# A nanobody against a HicB family antitoxin

The target is the HicB family antitoxin of a toxin-antitoxin system from Rhodocyclales.

Target sequence: MSNELEHRGYKGSVEYNSEDRILFGKVLFIDSLLMYHGATVDEIEAAFRETVDSYLQHCEATGKQPNKPYSGSFNVRVGAERHRAAAQLAYRKGCSLNEVVCQALDGCLANEAPETAEDPCVDAPHASTPAEYRPLRREVA

Starting nanobody, numbered sequentially along the chain: EVQLVESGGGVVQPGGSLRLSCVASRIIRRIYLMAWYRQTPGNQRDWLATINQVYLTQYADSVKGRFTVSRDNAKNTVYLQMNSLRPEDTALYYCRDMENGYWGQGTLVTVSS

Folding the sequences together gives this model.
Amino acid sequence: MSNELEHRGYKGSVEYNSEDRILFGKVLFIDSLLMYHGATVDEIEAAFRETVDSYLQHCEATGKQPNKPYSGSFNVRVGAERHRAAAQLAYRKGCSLNEVVCQALDGCLANEAPETAEDPCVDAPHASTPAEYRPLRREVA
Amino acid sequence: EVQLVESGGGVVQPGGSLRLSCVASRIIRRIYLMAWYRQTPGNQRDWLATINQVYLTQYADSVKGRFTVSRDNAKNTVYLQMNSLRPEDTALYYCRDMENGYWGQGTLVTVSS
């Protein structure tokens, strides 16, 4: 069961905003911030589809490449110790740092287990959030 | 500190038109999902119209066909064109940055004969 909208390969969130008493959402897993809203399920679903369509039309009209979700490339900050250890492992194995990271991700993903609430590998959403969405942040506004 | 400034309110006869502006300060680097609301004394603010980054617009039924929201990203500004105004459109009109939750101070529109 999914809590996400989908249209033309893009995913979108649906959230309730109690202050404005509306449904709203964002197109997920891309660097651009594209938002939409609706007062009803039908309205927000239509707004999501129209937002994606308009985005793609704008990219085409301006000759720009649209952001693709799940590109396979993303930026992370892992700390100097993990970076050095991973680089040293890559050297010993005769493979790239990228290959080491991919193997680590494969291992973490294979260990996904929904048994108890507090799996050390899979913390509450916070542990995955910085790596998942960090291209640009608004600090003060 | 004021992040949004509405202007363009005033007194107009029924059937008339007004254009409201909402300028976002430079502290708001970009405007994403922007909305117009209005409020009469003793009531909650009512949502009227919204425009997003790709120019998709949405309107409350009470104003569809009469009001048009638009934006000028180079000026960090959102507009509300109000046509065929009625006495019941008399209210304080507010701009809102829905991403950041900011409200403007409001601009008064009075429709009276």

All structures and changes in binding described here are computed predictions, not laboratory measurements.

## The surface facing target M35 and H37

Grafting L to V at position 33 and T to Q at position 50 onto the starting nanobody loosens its predicted grip on the target. Originally, binder L33 in CDR1 rests against target M35, while T50 in CDR2 lies against target H37 and hydrogen-bonds to it. The variant cannot be placed reliably, so its contacts are unknown. The starting sequence remains the working design.

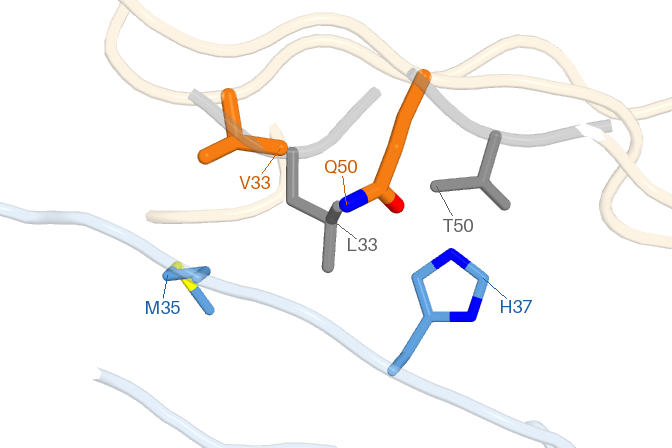
L to V at position 33 and T to Q at position 50 beside target M35 and H37, with old side chains gray, new ones orange and target residues blue. The close-ups each come from a single predicted structure, whose polar contacts are dashed; only those that persist from model to model count as bonds in the text.

The model suggests that T to E at position 50 with N to R at position 52 leaves affinity lower than before. Binder N52 hydrogen-bonds to target T51 and to the backbone of target M35. Long, charged side chains may fit poorly where short polar ones approach the target's strand, but the variant has no dependable pose to confirm this.

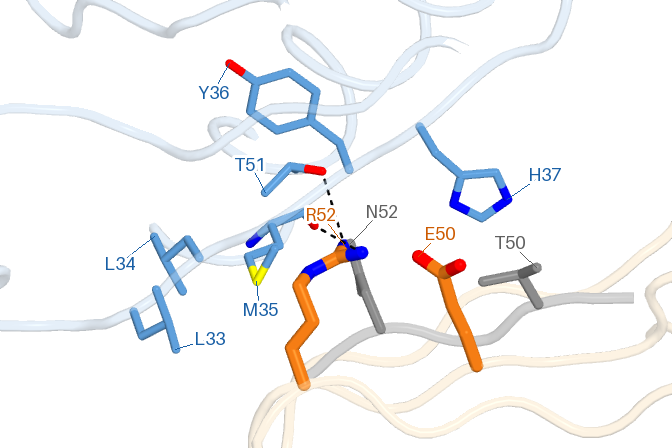
T to E at position 50 and N to R at position 52, with target M35, H37 and T51.

## CDR3 and the aromatic side chain of CDR1

Following N to S at position 100 and Y to F at position 102, the complex shows essentially unchanged predicted binding. Neither CDR3 position makes lasting contact with the target before or after, which probably explains the tolerance. Neither substitution is kept.

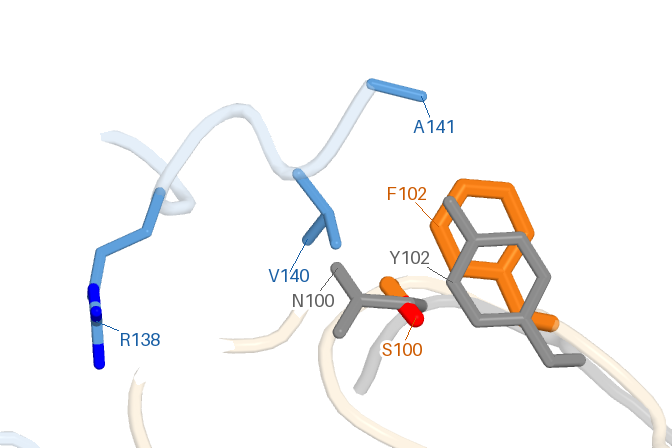
N to S at position 100 and Y to F at position 102, with target R138, V140 and A141.

What Y to F at position 32 and Y to V at position 102 do, basically, is leave predicted binding as it was. Binder F32 meets target L33 as the tyrosine does, suggesting that the hydroxyl is dispensable. Position 102 again has no stable partner, and the working design stands.

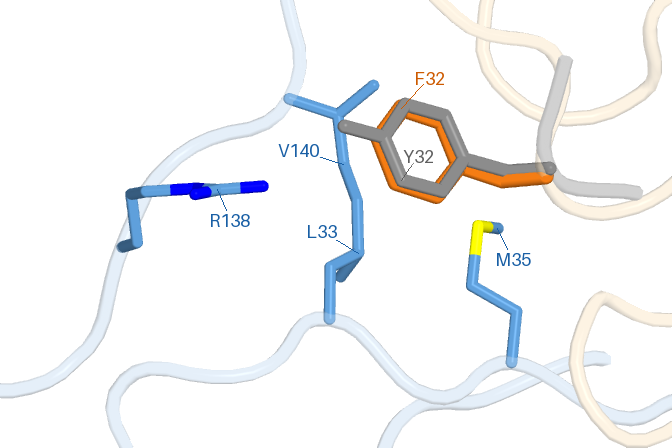
Y to F at position 32, with target L33, M35, R138 and V140.

## The contact with target H37

Grafting T to Q at position 50 alone onto the working design loosens its predicted grip. Threonine both touches and hydrogen-bonds to target H37, whereas the glutamine variant finds no well-defined placement. Glutamine can also form hydrogen bonds, so its length or shape is the likelier problem. This substitution is unfavorable without any change at binder position 33, leaving the effect of valine there unresolved.

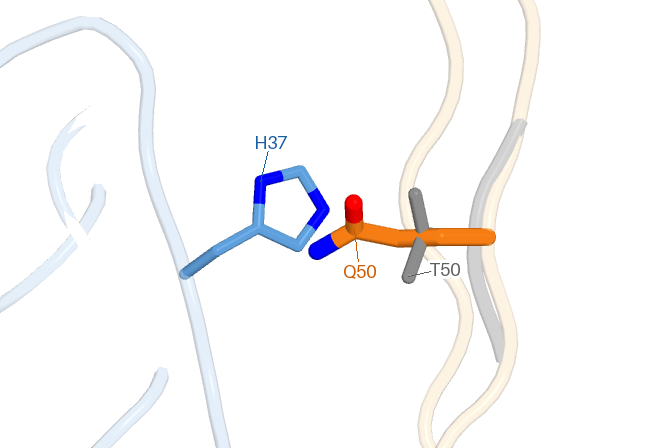
T to Q at position 50 beside target H37, with the variant laid onto the earlier design's pose.

## CDR3 at the target's acidic loop and strand

The model suggests that R to K at position 96 leaves affinity about where it was. Binder R96 forms salt bridges with target E19 and D20, and lysine retains the one with D20. A positive charge near this acidic loop may matter more than the group that carries it. Arginine stays.

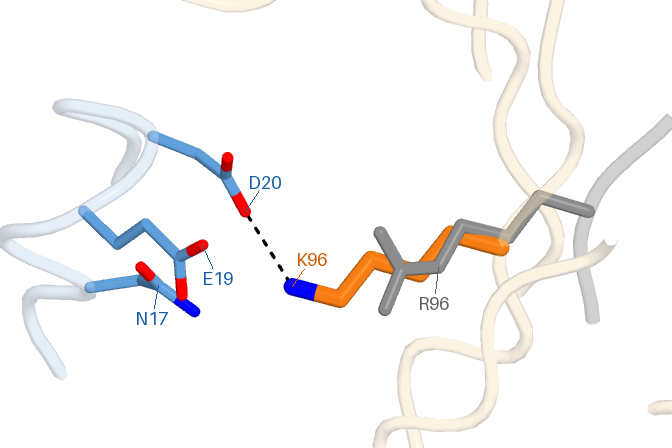
R to K at position 96, with target N17, E19 and D20.

Following R to Q at position 29 together with R to K at position 96, computed binding is much the same. Position 29 has no persistent contact in either form, and this time K96 pairs with both target E19 and D20. Binder Q53 gains a hydrogen bond to the backbone of target L33 and contact with target L34, while binder W103 hydrogen-bonds to target E19. These additions bring no evident advantage, and the variant is set aside.

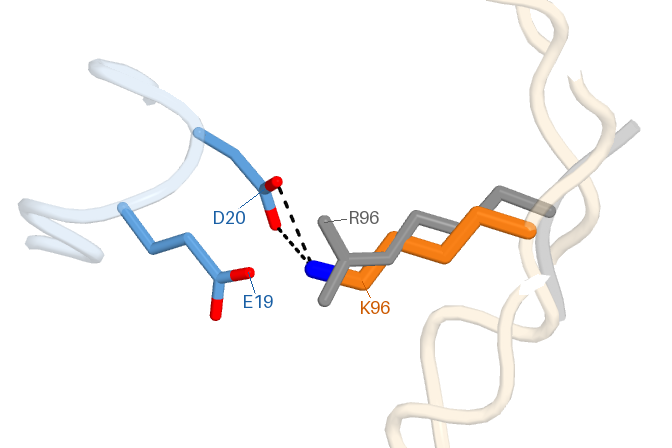
R to K at position 96, with target E19 and D20.

What E to S at position 99 does is leave expected binding roughly as it was. The glutamate lies along target L33 and M35, whereas serine only grazes M35, and the bond from binder W103 to target E19 appears again. A charged side chain may gain little from this hydrophobic patch, making it cheap to shorten. The substitution is not carried forward.

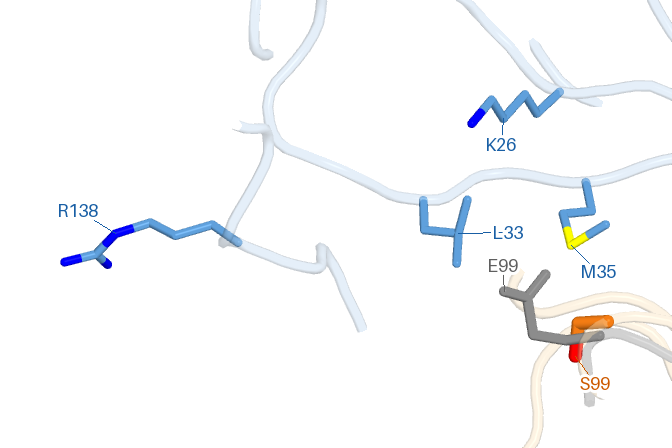
E to S at position 99, with target K26, L33, M35 and R138.

## CDR2 along the target helix

Grafting L to V at position 56 onto the working design improves its predicted grip. Leucine touches target A47 and E50, while valine touches only E50. Elsewhere, binder Q53 gains contact with target L34, T50 loses its hydrogen bond to target H37, and E99 loses contact with target L33. The smaller residue may let CDR2 settle differently, though the contacts do not clearly explain the gain. V56 enters the working design.

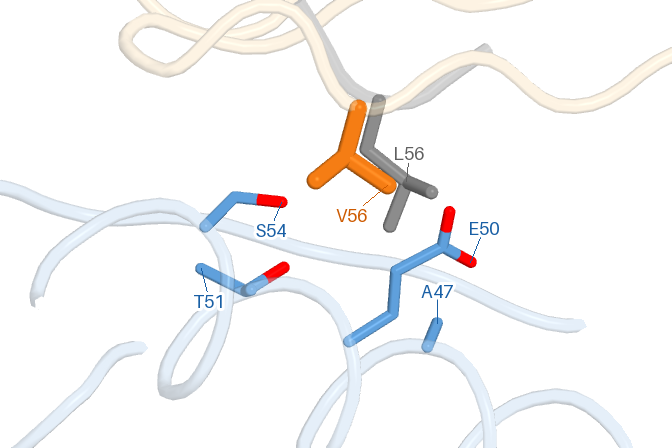
L to V at position 56, with target A47, E50, T51 and S54.

The model suggests that N to H at position 52 with V to I at position 54 lowers affinity. In the working design, N52 links the backbone of target M35 to target T51, and V54 nestles against target T51, S54 and Y55. Both replacements are larger and could crowd this junction of strand and helix. The variant's placement is uncertain, however, and the two effects cannot be separated.

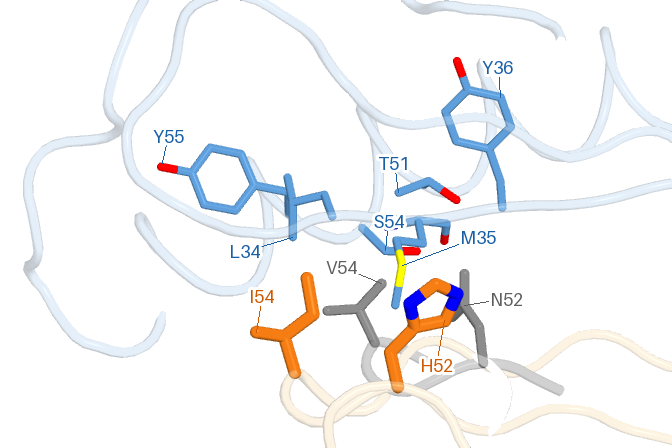
N to H at position 52 and V to I at position 54, with target M35, T51, S54 and Y55.

## Nonpolar contacts across the three loops

Following M to L at position 98, the complex shows about the same predicted binding. Methionine only brushes target D20 and I22 in the working design. Leucine sits more fully against I22, and the hydrogen bond from binder T50 to target H37 returns. Either nonpolar side chain seems adequate, and methionine is retained.

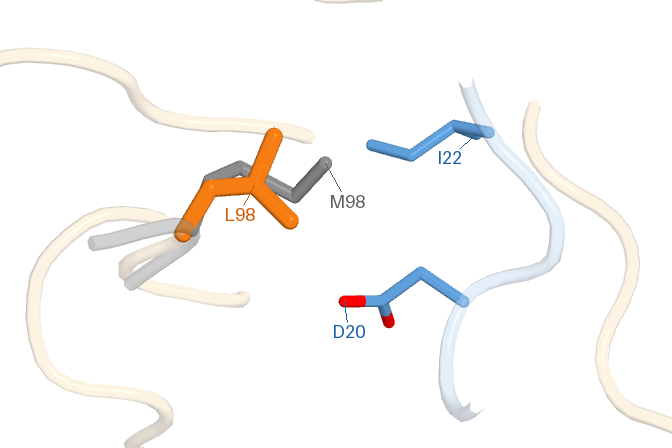
M to L at position 98, with target D20 and I22.

What L to M at position 33 and V to Y at position 54 do is reduce predicted binding. Binder L33 lies against target M35 and Y36 at this stage, and V54 against the helix. A tyrosine ring may be too large for the valine's site, but the variant has no trustworthy pose and the methionine could also contribute.

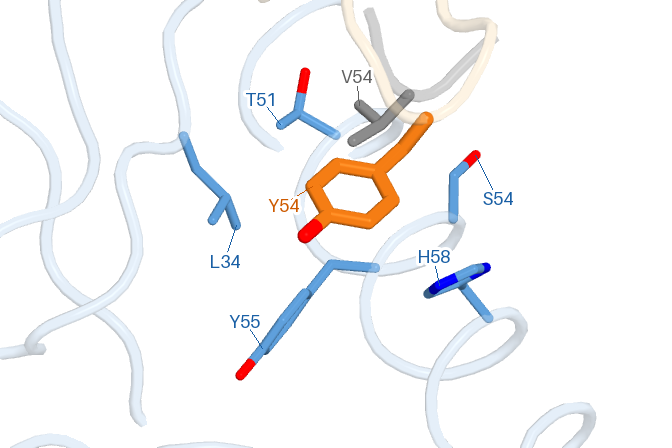
V to Y at position 54, with target L34, T51, S54, Y55 and H58.

## Around target E50 and H37

Grafting V to R at position 56 and Q to A at position 58 onto the working design loosens its modelled grip. Arginine reaches target A47 and forms a salt bridge with target E50. Alanine, however, barely reaches target H37, where glutamine rests and hydrogen-bonds to both backbone and side chain. The new charge pair may fail to repay that loss, or may itself be unhelpful.

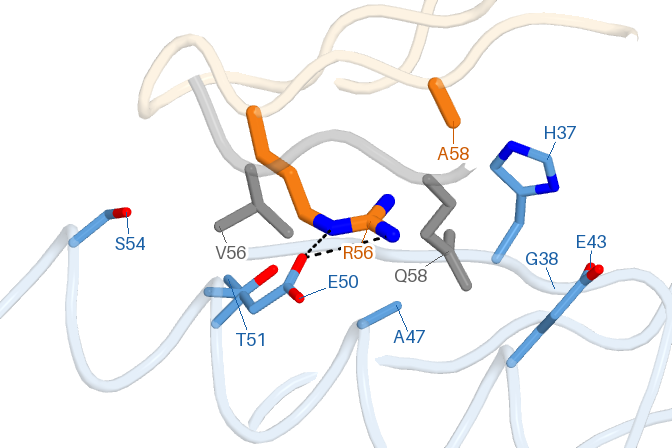
V to R at position 56 and Q to A at position 58, with target H37, A47 and E50.

The model suggests that Y to W at position 32 with V to R at position 56 leaves affinity lower than before. Tryptophan keeps the contact with target L33, and arginine again pairs with target E50. Binder T50 regains its bond to target H37 and E99 its contact with target L33, but V54 parts from target T51. Both R56 variants fare worse despite the salt bridge, hinting that a long side chain sits poorly on this helix, although neither isolates it.

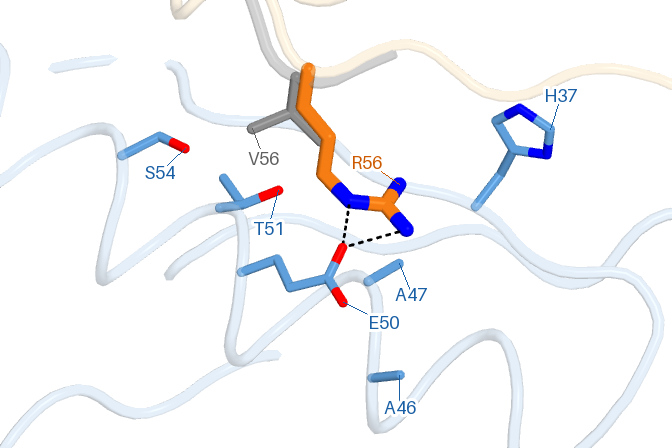
V to R at position 56, with target A47, E50, T51 and S54.

Following T to L at position 50, the complex shows impaired predicted binding. Threonine touches target H37 in the working design, while the leucine variant has no reliable placement. T50 makes no hydrogen bond at this stage, so losing one is an unlikely explanation. Glutamine, glutamate and leucine are all larger than threonine, which points to limited room.

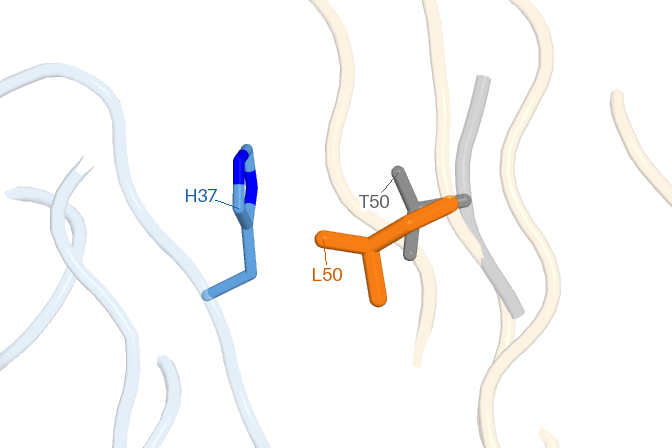
T to L at position 50, with target H37.

## The target's L33–H37 stretch and neighboring helix

What L to E at position 33 and V to P at position 54 do is reduce predicted binding sharply. Glutamate puts a charge where leucine meets target M35 and Y36, and proline constrains the backbone where valine meets the helix. Either could disrupt the fit, and the variant cannot be positioned with confidence.

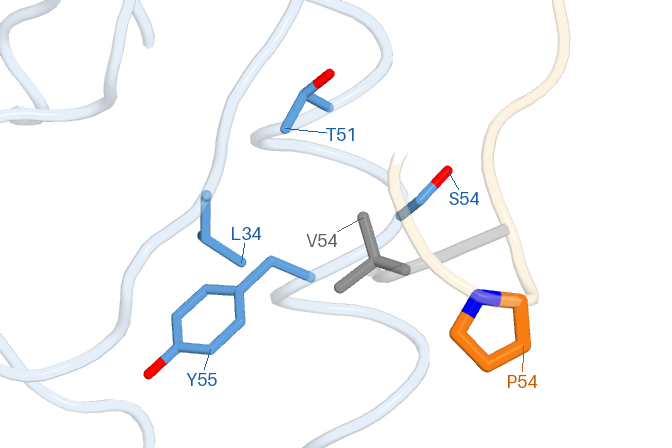
V to P at position 54 near target L34, T51, S54 and Y55, with the variant laid onto the earlier design's pose.

Grafting Q to S at position 53 and E to Y at position 99 onto the working design improves its predicted grip. Serine trades glutamine's contact with target L34 for a hydrogen bond to the backbone of target L33. Tyrosine covers target L33 and M35, where glutamate now reaches only M35. An aromatic ring plausibly suits this patch better than a carboxylate, but the gain belongs to the pair, and both are kept.

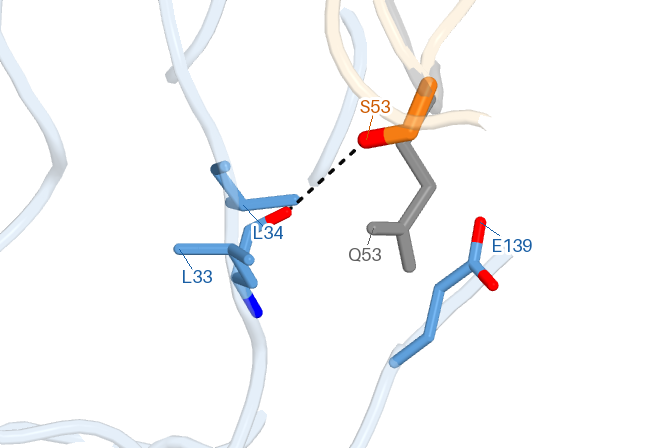
Q to S at position 53, with target L33, L34 and E139.

The model suggests that I to L at position 31 with Q to N at position 58 leaves affinity higher than before. Position 31 has no stable target contact in either form. Asparagine keeps the hydrogen bond to the backbone of target H37 but gives up glutamine's other contacts with that residue. The pose shifts: binder L33 reaches target H37, W47 reaches target A39 and V56 reaches target T51, while S53 loses its backbone bond. The shorter amide may draw the surfaces together, though an indirect effect of L31 is also possible. Both substitutions are kept.

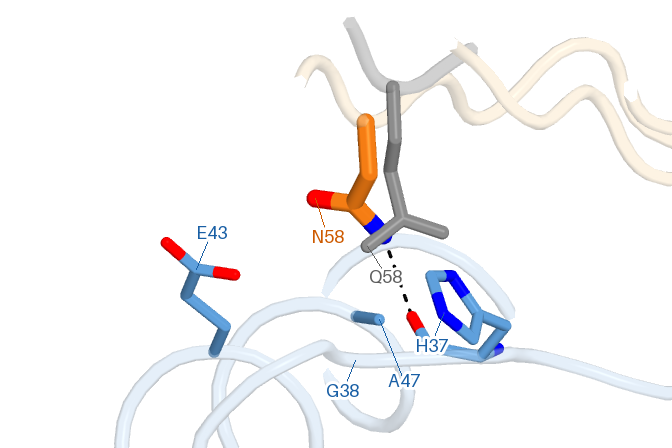
Q to N at position 58, with target H37, G38, E43 and A47.

## The interface as a whole

The best design carries L31, S53, V56, N58 and Y99. Its predicted binding is far better than that of the starting nanobody, and its interface is modelled with moderate confidence.

Final sequence: EVQLVESGGGVVQPGGSLRLSCVASRIIRRLYLMAWYRQTPGNQRDWLATINSVYVTNYADSVKGRFTVSRDNAKNTVYLQMNSLRPEDTALYYCRDMYNGYWGQGTLVTVSS

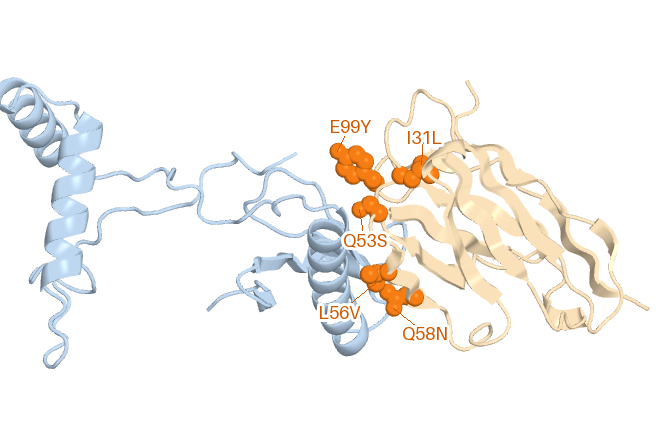
The final complex, with the target pale blue, the binder pale orange and side chains that differ from the start as orange spheres.

The predictions favor a compact CDR2 against the target's strand and helix. Short polar residues supply the hydrogen bonds: binder T50 to target H37, N52 to target T51 and the M35 backbone, and N58 to the target H37 backbone. Valines at positions 54 and 56 fit the helix, and serine at 53 is favored in company with Y99.

Around this core, they favor nonpolar and aromatic surfaces: binder L33 over target M35 to H37, W47 beside target H37 and A39, and Y32 and Y99 on the target's L33 and M35 patch. Methionine or leucine serves at position 98 against target I22, as does arginine or lysine at 96 beside target D20.

The clearest thing to avoid is a larger side chain at position 50. On the weaker evidence of paired substitutions, the predictions also disfavor added bulk at 52 and 54, arginine at 56, alanine at 58 and, especially, glutamate at 33 combined with proline at 54.